Refining a minibinder against tRNA 2-thiouridine synthesizing protein C

The starting design is a helical minibinder of 88 residues that lays its first and third helices against tRNA 2-thiouridine synthesizing protein C from Desulfarculaceae. All structures and outcomes here are computed by a prediction model, not measured, and real binding may differ.

Target sequence: MEGIERVCILVNEPQDSWEGLRSTLGLLVENLWGACFFIDTTIELPAEKSEEEFQENLEMLDDLEGECYTNVKANADRFEFLEYLSLEEMVEKIKTYQIIVPF

Starting design: MSKKEKILKAKEEFRLFFRDQLLKVLDIAEKNQDKSYLNEALDYIFNNILSEAKKIFKLDEEEYKEFREFLEDKMDLLKKIIKVIEKQ

The predicted pose of the binder on its target:
Amino acid sequence: MEGIERVCILVNEPQDSWEGLRSTLGLLVENLWGACFFIDTTIELPAEKSEEEFQENLEMLDDLEGECYTNVKANADRFEFLEYLSLEEMVEKIKTYQIIVPF
Amino acid sequence: MSKKEKILKAKEEFRLFFRDQLLKVLDIAEKNQDKSYLNEALDYIFNNILSEAKKIFKLDEEEYKEFREFLEDKMDLLKKIIKVIEKQ
Repeated sequence: MEGIERVCILVNEPQDSWEGLRSTLGLLVENLWGACFFIDTTIELPAEKSEEEFQENLEMLDDLEGECYTNVKANADRFEFLEYLSLEEMVEKIKTYQIIVPF
Repeated sequence: MSKKEKILKAKEEFRLFFRDQLLKVLDIAEKNQDKSYLNEALDYIFNNILSEAKKIFKLDEEEYKEFREFLEDKMDLLKKIIKVIEKQ
């Protein structure tokens, strides 16, 4: 395989937010191109995880040149490095990925 | 293996298996320029994954129902994405 595969992770349930983001970070650490899409869901954290930890993971994803999007404006207002896109705009980006993982 | 572990393993297997199947479906649809094919391919994938997971993880009826609900949720998500593509 000569090209670098682009992988995106789709999160559509609140309880999967943390693990979905962590899985995306895992791809980037392994030198794959990764993006995380929060689609039609709020973001809920496990009892043992804080808002600050989630924000730190978003910043780390950005540092590794990963992408993170949501079509729920409250999510984008709540966290930095999580960009609002309409569903239509998100689909345009999703179509550019070779591997799509509904998480 | 506990019930909780069986469901988590089934979900993990879905994520890995589905990854390869969706890429193939998109490639075929692009070559044929028939986006209605995508919905049929997803239904085929859904039934195959459900059947294989039940067999491999020996899911009882309650576990099967929980896994089926998970799969239905993911298929609903992908069909929503396909609907957007069809309008383009």

Binder helix 1 follows the target's last strand and its flanking residues, Q98 to F103. Target P102 is surrounded by binder F14 and F18, joined by K74 and L78 from helix 3. Also on helix 3, D73 and K74 hydrogen-bond to target N12, L77 rests against target L10, N12 and I39, and K80 forms a salt bridge with target D40. Binder I81, V84, I85 and Q88 then meet the target helix that runs from L87 to K95.

Each variant is built from the best design so far, called the parent, and compared with it.

1. The replacements D73→E/I85→L reduce predicted binding. Binder E73 keeps a negative charge beside target E13, and its hydrogen bond to target N12 now involves the backbone. Binder L85 still touches target V91 but loses K95, so the variant seems to give up packing without relieving the charge repulsion.

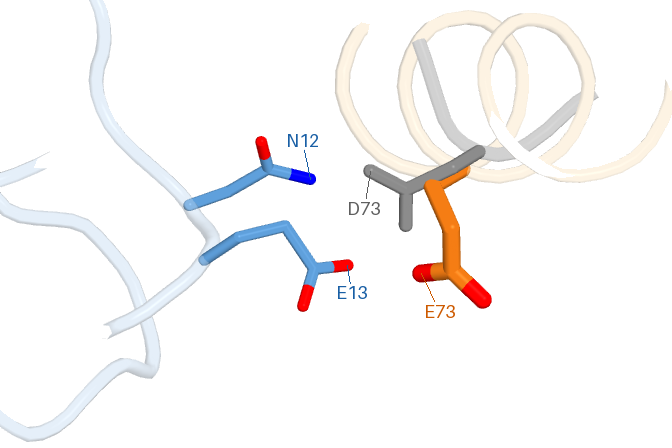
Binder D73→E beside target N12 and E13, with the old side chain in gray, the new one in orange and target residues in blue. Each close-up shows one of several predicted models, with close polar atoms joined by dashes; a bond that most other predictions lack is treated as absent in the text.

2. With L22→F/L23→Y, computed binding goes up sharply. On helix 1, F22 keeps the contact with target I100, while Y23 reaches target Y97 as well as Q98. Binder R19 gains a backbone-to-backbone hydrogen bond with target I100, and binder F70 meets target F103. The broader rings may seat the helix better along the strand, though neither can be credited alone. This variant becomes the parent.

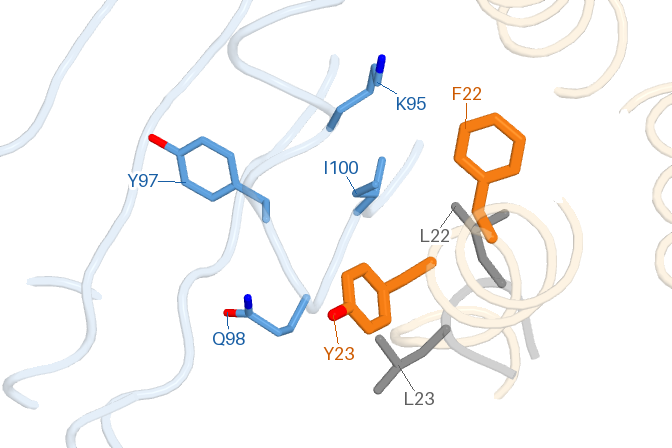
Binder L22→F/L23→Y with target K95, Y97, Q98 and I100.

3. F18→Y/R19→I/F70→Y/K74→R is predicted to impair binding severely. Binder R74 forms salt bridges with target E13 and D16 but drops the hydrogen bond to N12. Binder I19 lacks the backbone bond to target I100, and Y70 only grazes target P102 and F103. The new charge pairs apparently cannot make up for what is lost.

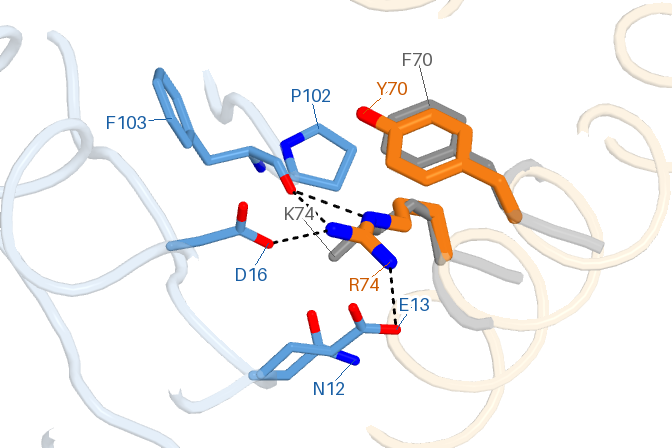
Binder K74→R/F70→Y with target N12, E13, D16, P102 and F103.

4. The variant F18→R/F70→L/L77→A/I85→V is far less likely to bind, by the model. It cannot be placed reliably on the target, so only the old contacts offer clues. A charge replaces the ring that lay against target P102, and smaller side chains replace those that met target F103, L10 and V91, which probably strips away too much nonpolar surface.

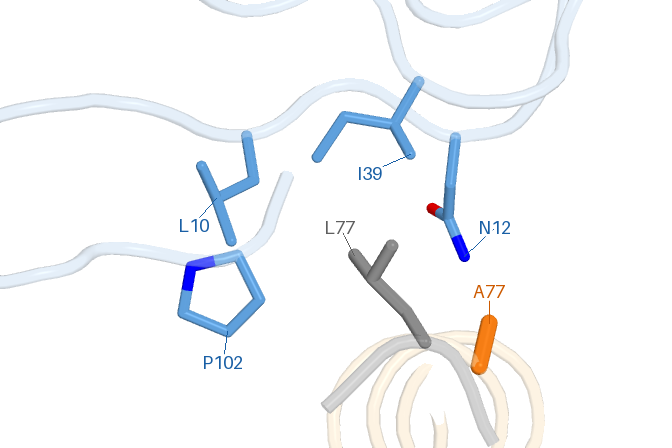
Binder L77→A with target L10, N12, I39 and P102.

5. For R15→S/F18→R/L77→A/I85→V, predicted binding is greatly reduced, and again no dependable complex emerges. Binder F70 is intact this time, so keeping it does not rescue this set of replacements. Serine is also probably too short to cover target V101 and F103 as binder R15 does.

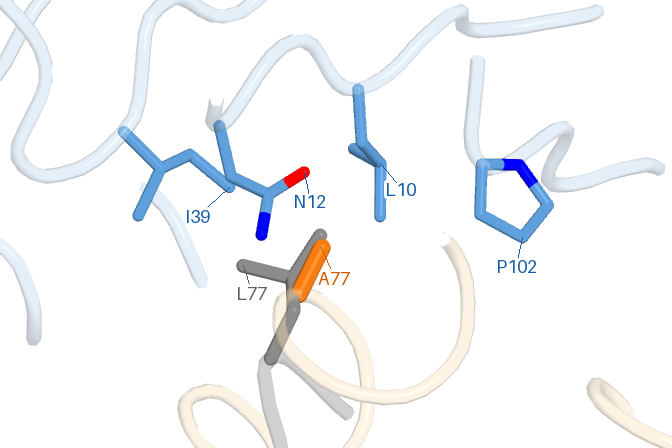
Binder L77→A, shown among target L10, N12, I39 and P102.

6. R15→K/Y23→E/F70→D/K74→E sends computed binding steeply down, leaving the binder's position uncertain. In the parent, Y23 and F70 offer rings to the target, and K74 bonds to target N12. Acids at binder positions 70 and 74 would lie near target E13, D16 and the chain's end at F103, where repulsion is plausible.

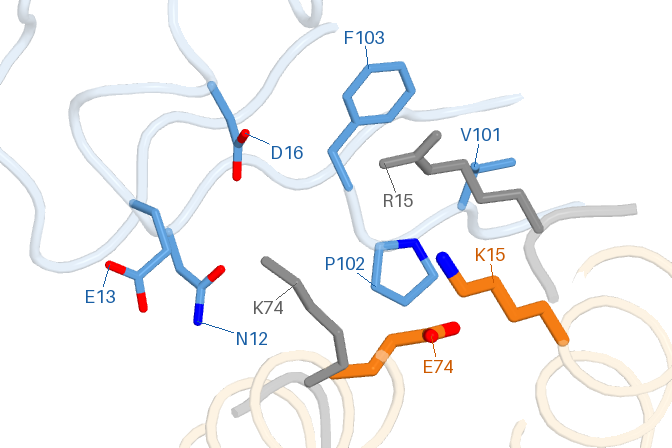
Binder K74→E/R15→K with target N12, E13, D16 and V101 to F103.

7. F14→E/L77→H/L78→H makes the design much less likely to bind, by the model, which finds no convincing arrangement for the pair. Binder F14 and L78 previously flanked target P102, and L77 lay against target L10 and I39. These hydrocarbon side chains offer polar groups little in return for shedding water, a likely cause of the loss.

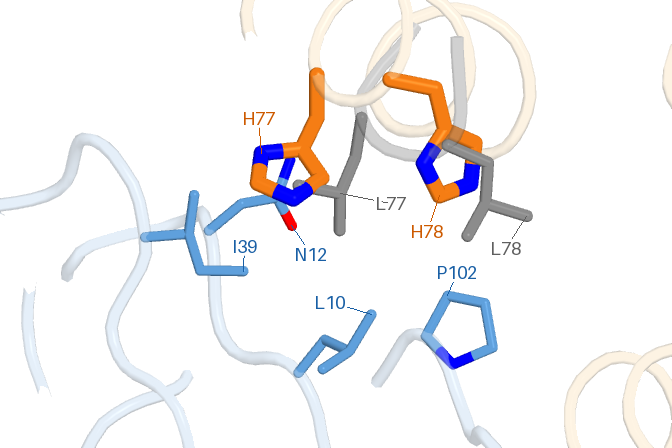
Binder L77→H/L78→H, laid onto the parent's pose, with target L10, N12, I39 and P102.

8. With R19→Y/Y23→I/L77→M/L78→V, predicted binding is strongly reduced. Binder Y19 loses the backbone bond to target I100, I23 trades target Y97 for I100, and M77 shifts from target I39 to P102. Binder V78 still touches P102, but F70 leaves target F103. A new salt bridge from binder K74 to target D16 appears not to offset this rearranged packing.

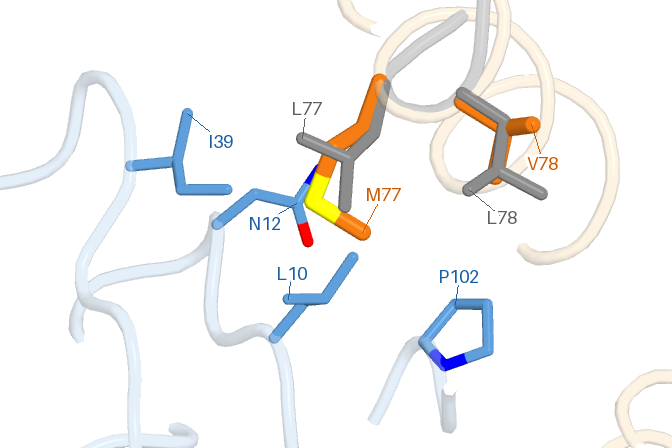
Binder L77→M/L78→V with target L10, N12, I39 and P102.

9. R19→A/E61→D/L78→M is predicted to improve binding. Binder A19 only brushes the target strand and loses the backbone bond to I100, so that bond is evidently dispensable. Binder M78 stays on target P102, and D61 makes no lasting contact. The gain may be indirect: binder Y23 moves from target Y97 to I99, K80 regains target L87, and Q88 bonds to the backbone of target E88. All three replacements pass into the new parent.

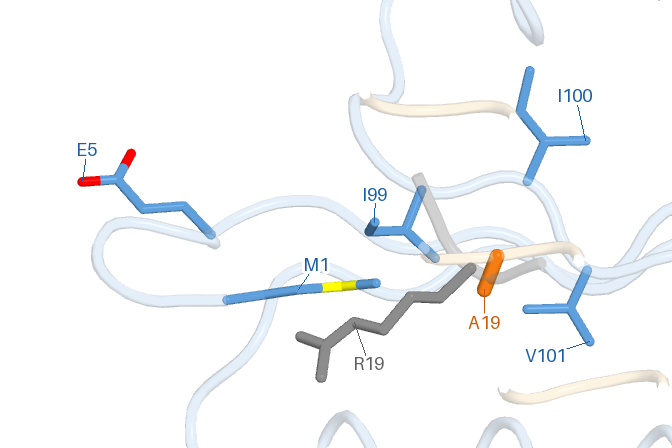
Binder R19→A with target M1, E5, I99, I100 and V101.

10. Computed binding goes far down with D20→W/D73→H/I81→Q, and the model gives no trustworthy placement. Binder D20 had no stable contact, whereas D73 bonded to target N12 and I81 leaned on target V91. A polar amide may suit that nonpolar spot poorly, although its effect is not isolated.

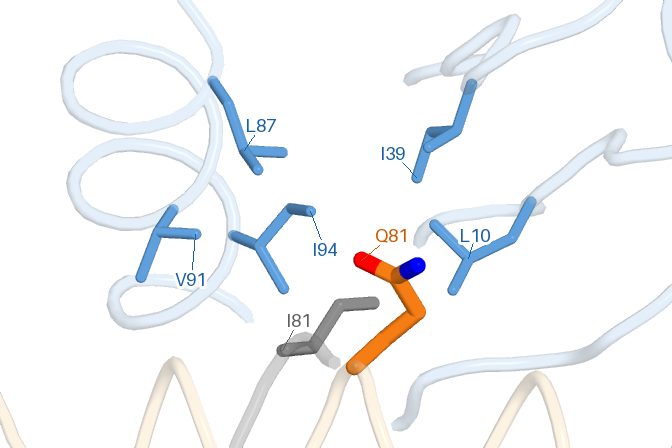
Binder I81→Q with target L10, I39, L87, V91 and I94.

11. D20→E/V84→I leaves predicted binding essentially unchanged. Binder I84 covers the same target residues as valine did, L87, E88 and V91, while binder E20 and Y23 pick up target M1. Extra contact at the tip of a chain may be worth little. The parent is kept.

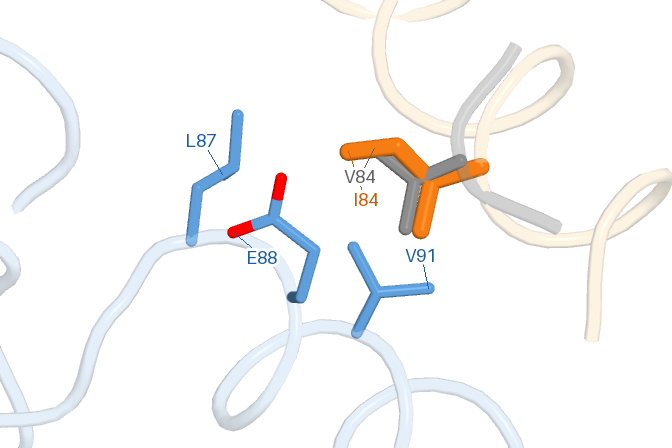
Binder V84→I with target L87, E88 and V91.

12. The variant A19→Q/L77→M is less likely to bind, by the model. Binder Q19 lies more fully against target I99 and V101, but Y23 loses I99. As in variant 8, binder M77 exchanges target I39 for P102, which suggests that branched leucine fits this site better than unbranched methionine.

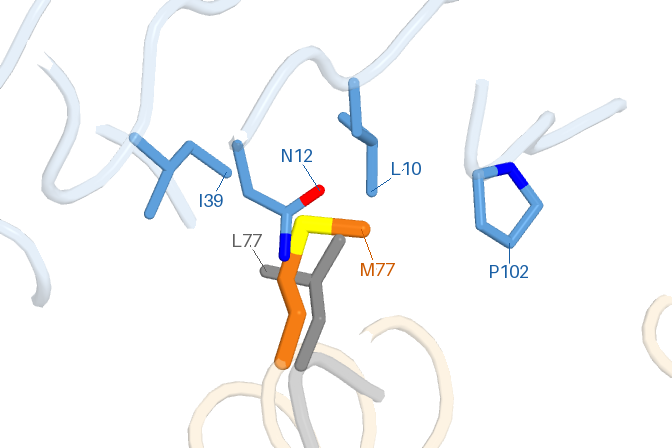
Binder L77→M with target L10, N12, I39 and P102.

13. After the binder replacements L8→K/E13→D/E40→D/D73→N, computed binding stays about level. The first three positions have no persistent contact with the target, before or after. Binder N73 keeps the bond to target N12 and turns the repulsion with target E13 into a hydrogen bond. The contacts do not explain why this brings no gain, and the parent stays.

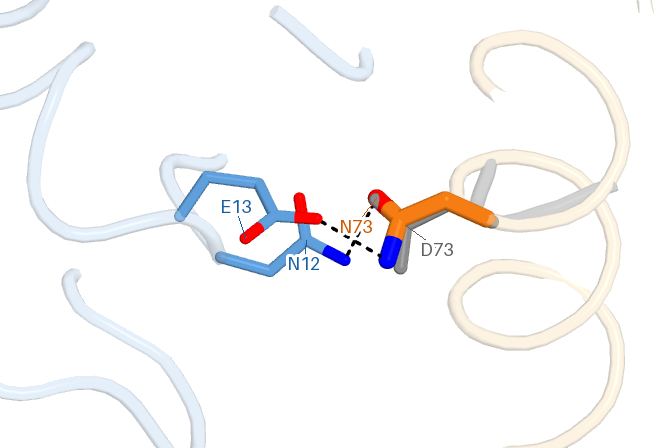
Binder D73→N with target N12 and E13.

14. F18→L/Q88→Y is predicted to impair binding greatly. Binder L18 still touches target P102, but F14 no longer does. At the binder's end, Y88 engages target E88 and gives up glutamine's hydrogen bonds to target E92 and K95. Either the thinner aromatic cover on the proline or the lost polar bonds could be responsible.

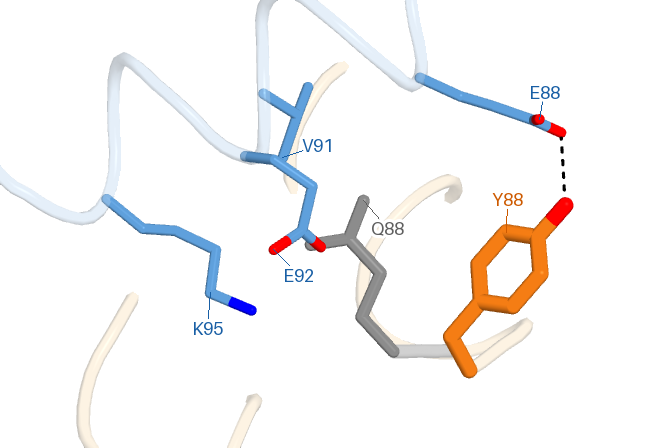
Binder Q88→Y with target E88, V91, E92 and K95.

15. With F14→A/F18→W/L77→H/I85→P, predicted binding is much reduced, and no bound arrangement is credible. Both binder rings that met target P102 change, one removed and one enlarged, and a polar residue replaces the leucine facing target L10 and I39. Proline may also distort the end of helix 3, where I85 met target V91 and K95.

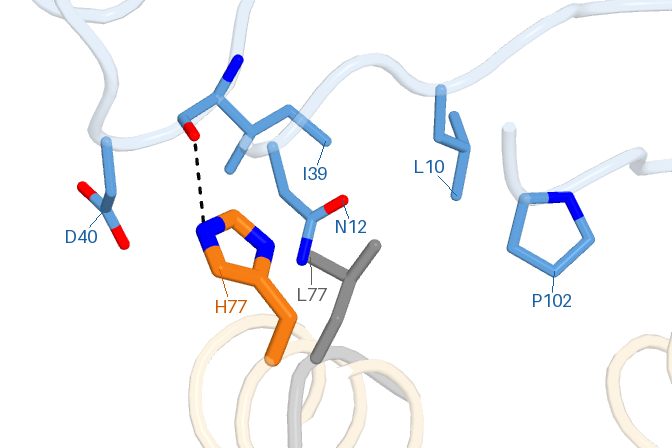
Binder L77→H with target L10, N12, I39, D40 and P102.

16. A19→R/F70→V/L77→F brings computed binding down by a wide margin. Binder R19 reaches target I99 and V101, V70 has no regular contact, and F77 keeps leucine's partners. However, binder D73 loses target N12 and E13, and K74 loses target P102, perhaps because the bulkier ring displaces helix 3. Salt bridges from binder K11 and K74 to target D16 do not compensate.

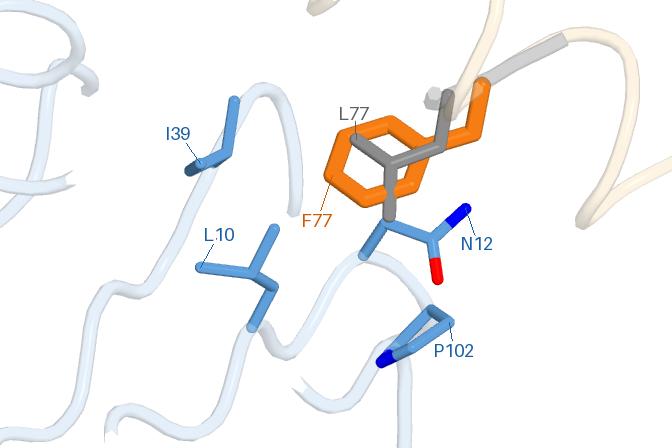
Binder L77→F with target L10, N12, I39 and P102.

17. The variant D20→E/V25→G/D73→N/V84→I is more likely to bind, by the model. Binder N73 bonds to target N12 and E13 without aspartate's repulsion, I84 keeps valine's partners, and F18 gains target I100. Binder E20 and G25 make no sustained contact. The replacements other than V25→G appeared in variants 11 and 13 without benefit, so the gain may come from the glycine or from the combination. This becomes the parent.

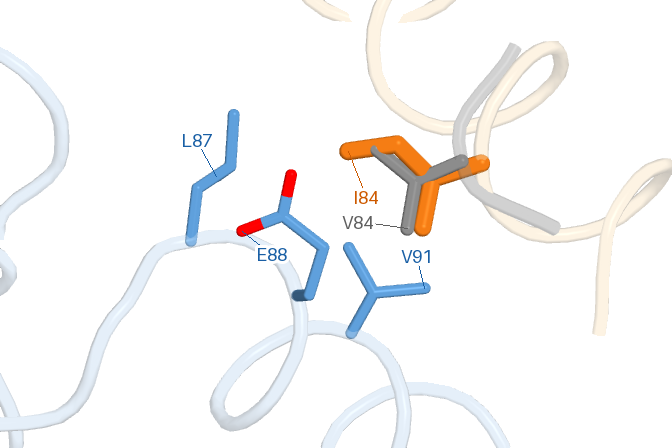
Binder V84→I beside target L87, E88 and V91.

18. For N73→Q/M78→E, predicted binding is heavily reduced. The longer binder Q73 retains a hydrogen bond to target E13 but loses N12. Binder E78 loses target I100 and puts a charge against the nonpolar ring of target P102. Both replacements may contribute, and neither is kept.

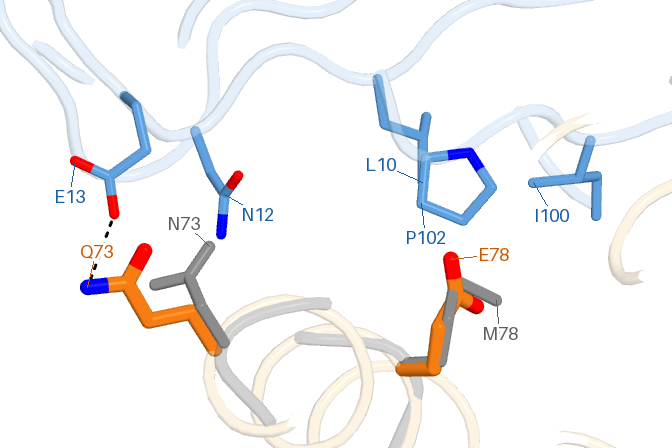
Binder M78→E/N73→Q with target L10, N12, E13, I100 and P102.

The best design overall is variant 17, which carries R19→A/D20→E/L22→F/L23→Y/V25→G/E61→D/D73→N/L78→M/V84→I. Its predicted binding is greatly improved over the start, and its interface is modelled with confidence.

Final design: MSKKEKILKAKEEFRLFFAEQFYKGLDIAEKNQDKSYLNEALDYIFNNILSEAKKIFKLDDEEYKEFREFLENKMDLMKKIIKIIEKQ

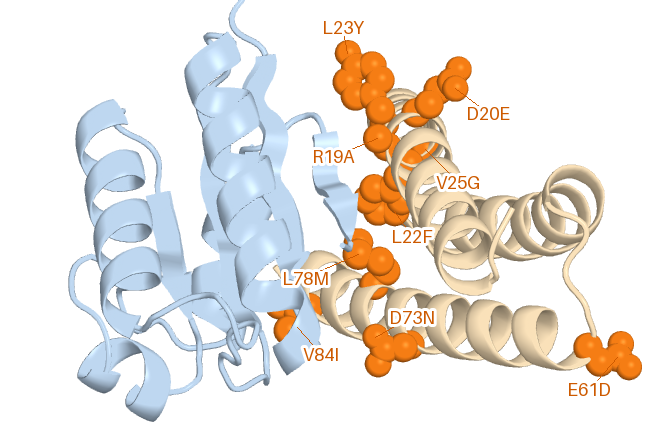
The whole final complex, with the target in pale blue, the binder in pale orange and side chains that differ from the start as orange spheres.

Against this target, the predictions favor a nonpolar cover over the last strand, especially I100 and P102. Binder F14, F18 and M78 supply it, with R15 and F70 against target F103. The aromatic pair F22 and Y23, which brings the largest computed gain, extends the cover to target Q98. Alanine suffices at binder position 19.

Along helix 3, the predictions favor leucine at 77 against target L10 and I39, and branched nonpolar side chains at 81, 84 and 85 around target V91. Polar contacts border this core: binder N73 with target N12 and E13, K74 with target N12 and the F103 backbone, K80 with target D40, and Q88 with target E92 and K95.

The predictions disfavor charged or polar side chains at binder positions 14, 18, 77, 78 and 81, acids at 70 and 74, and salt bridges to target D16 gained at the expense of existing contacts. Every variant that replaces binder F18, F70 or L77 lowers computed binding, although each also carries other replacements, so the case for any single position remains an inference.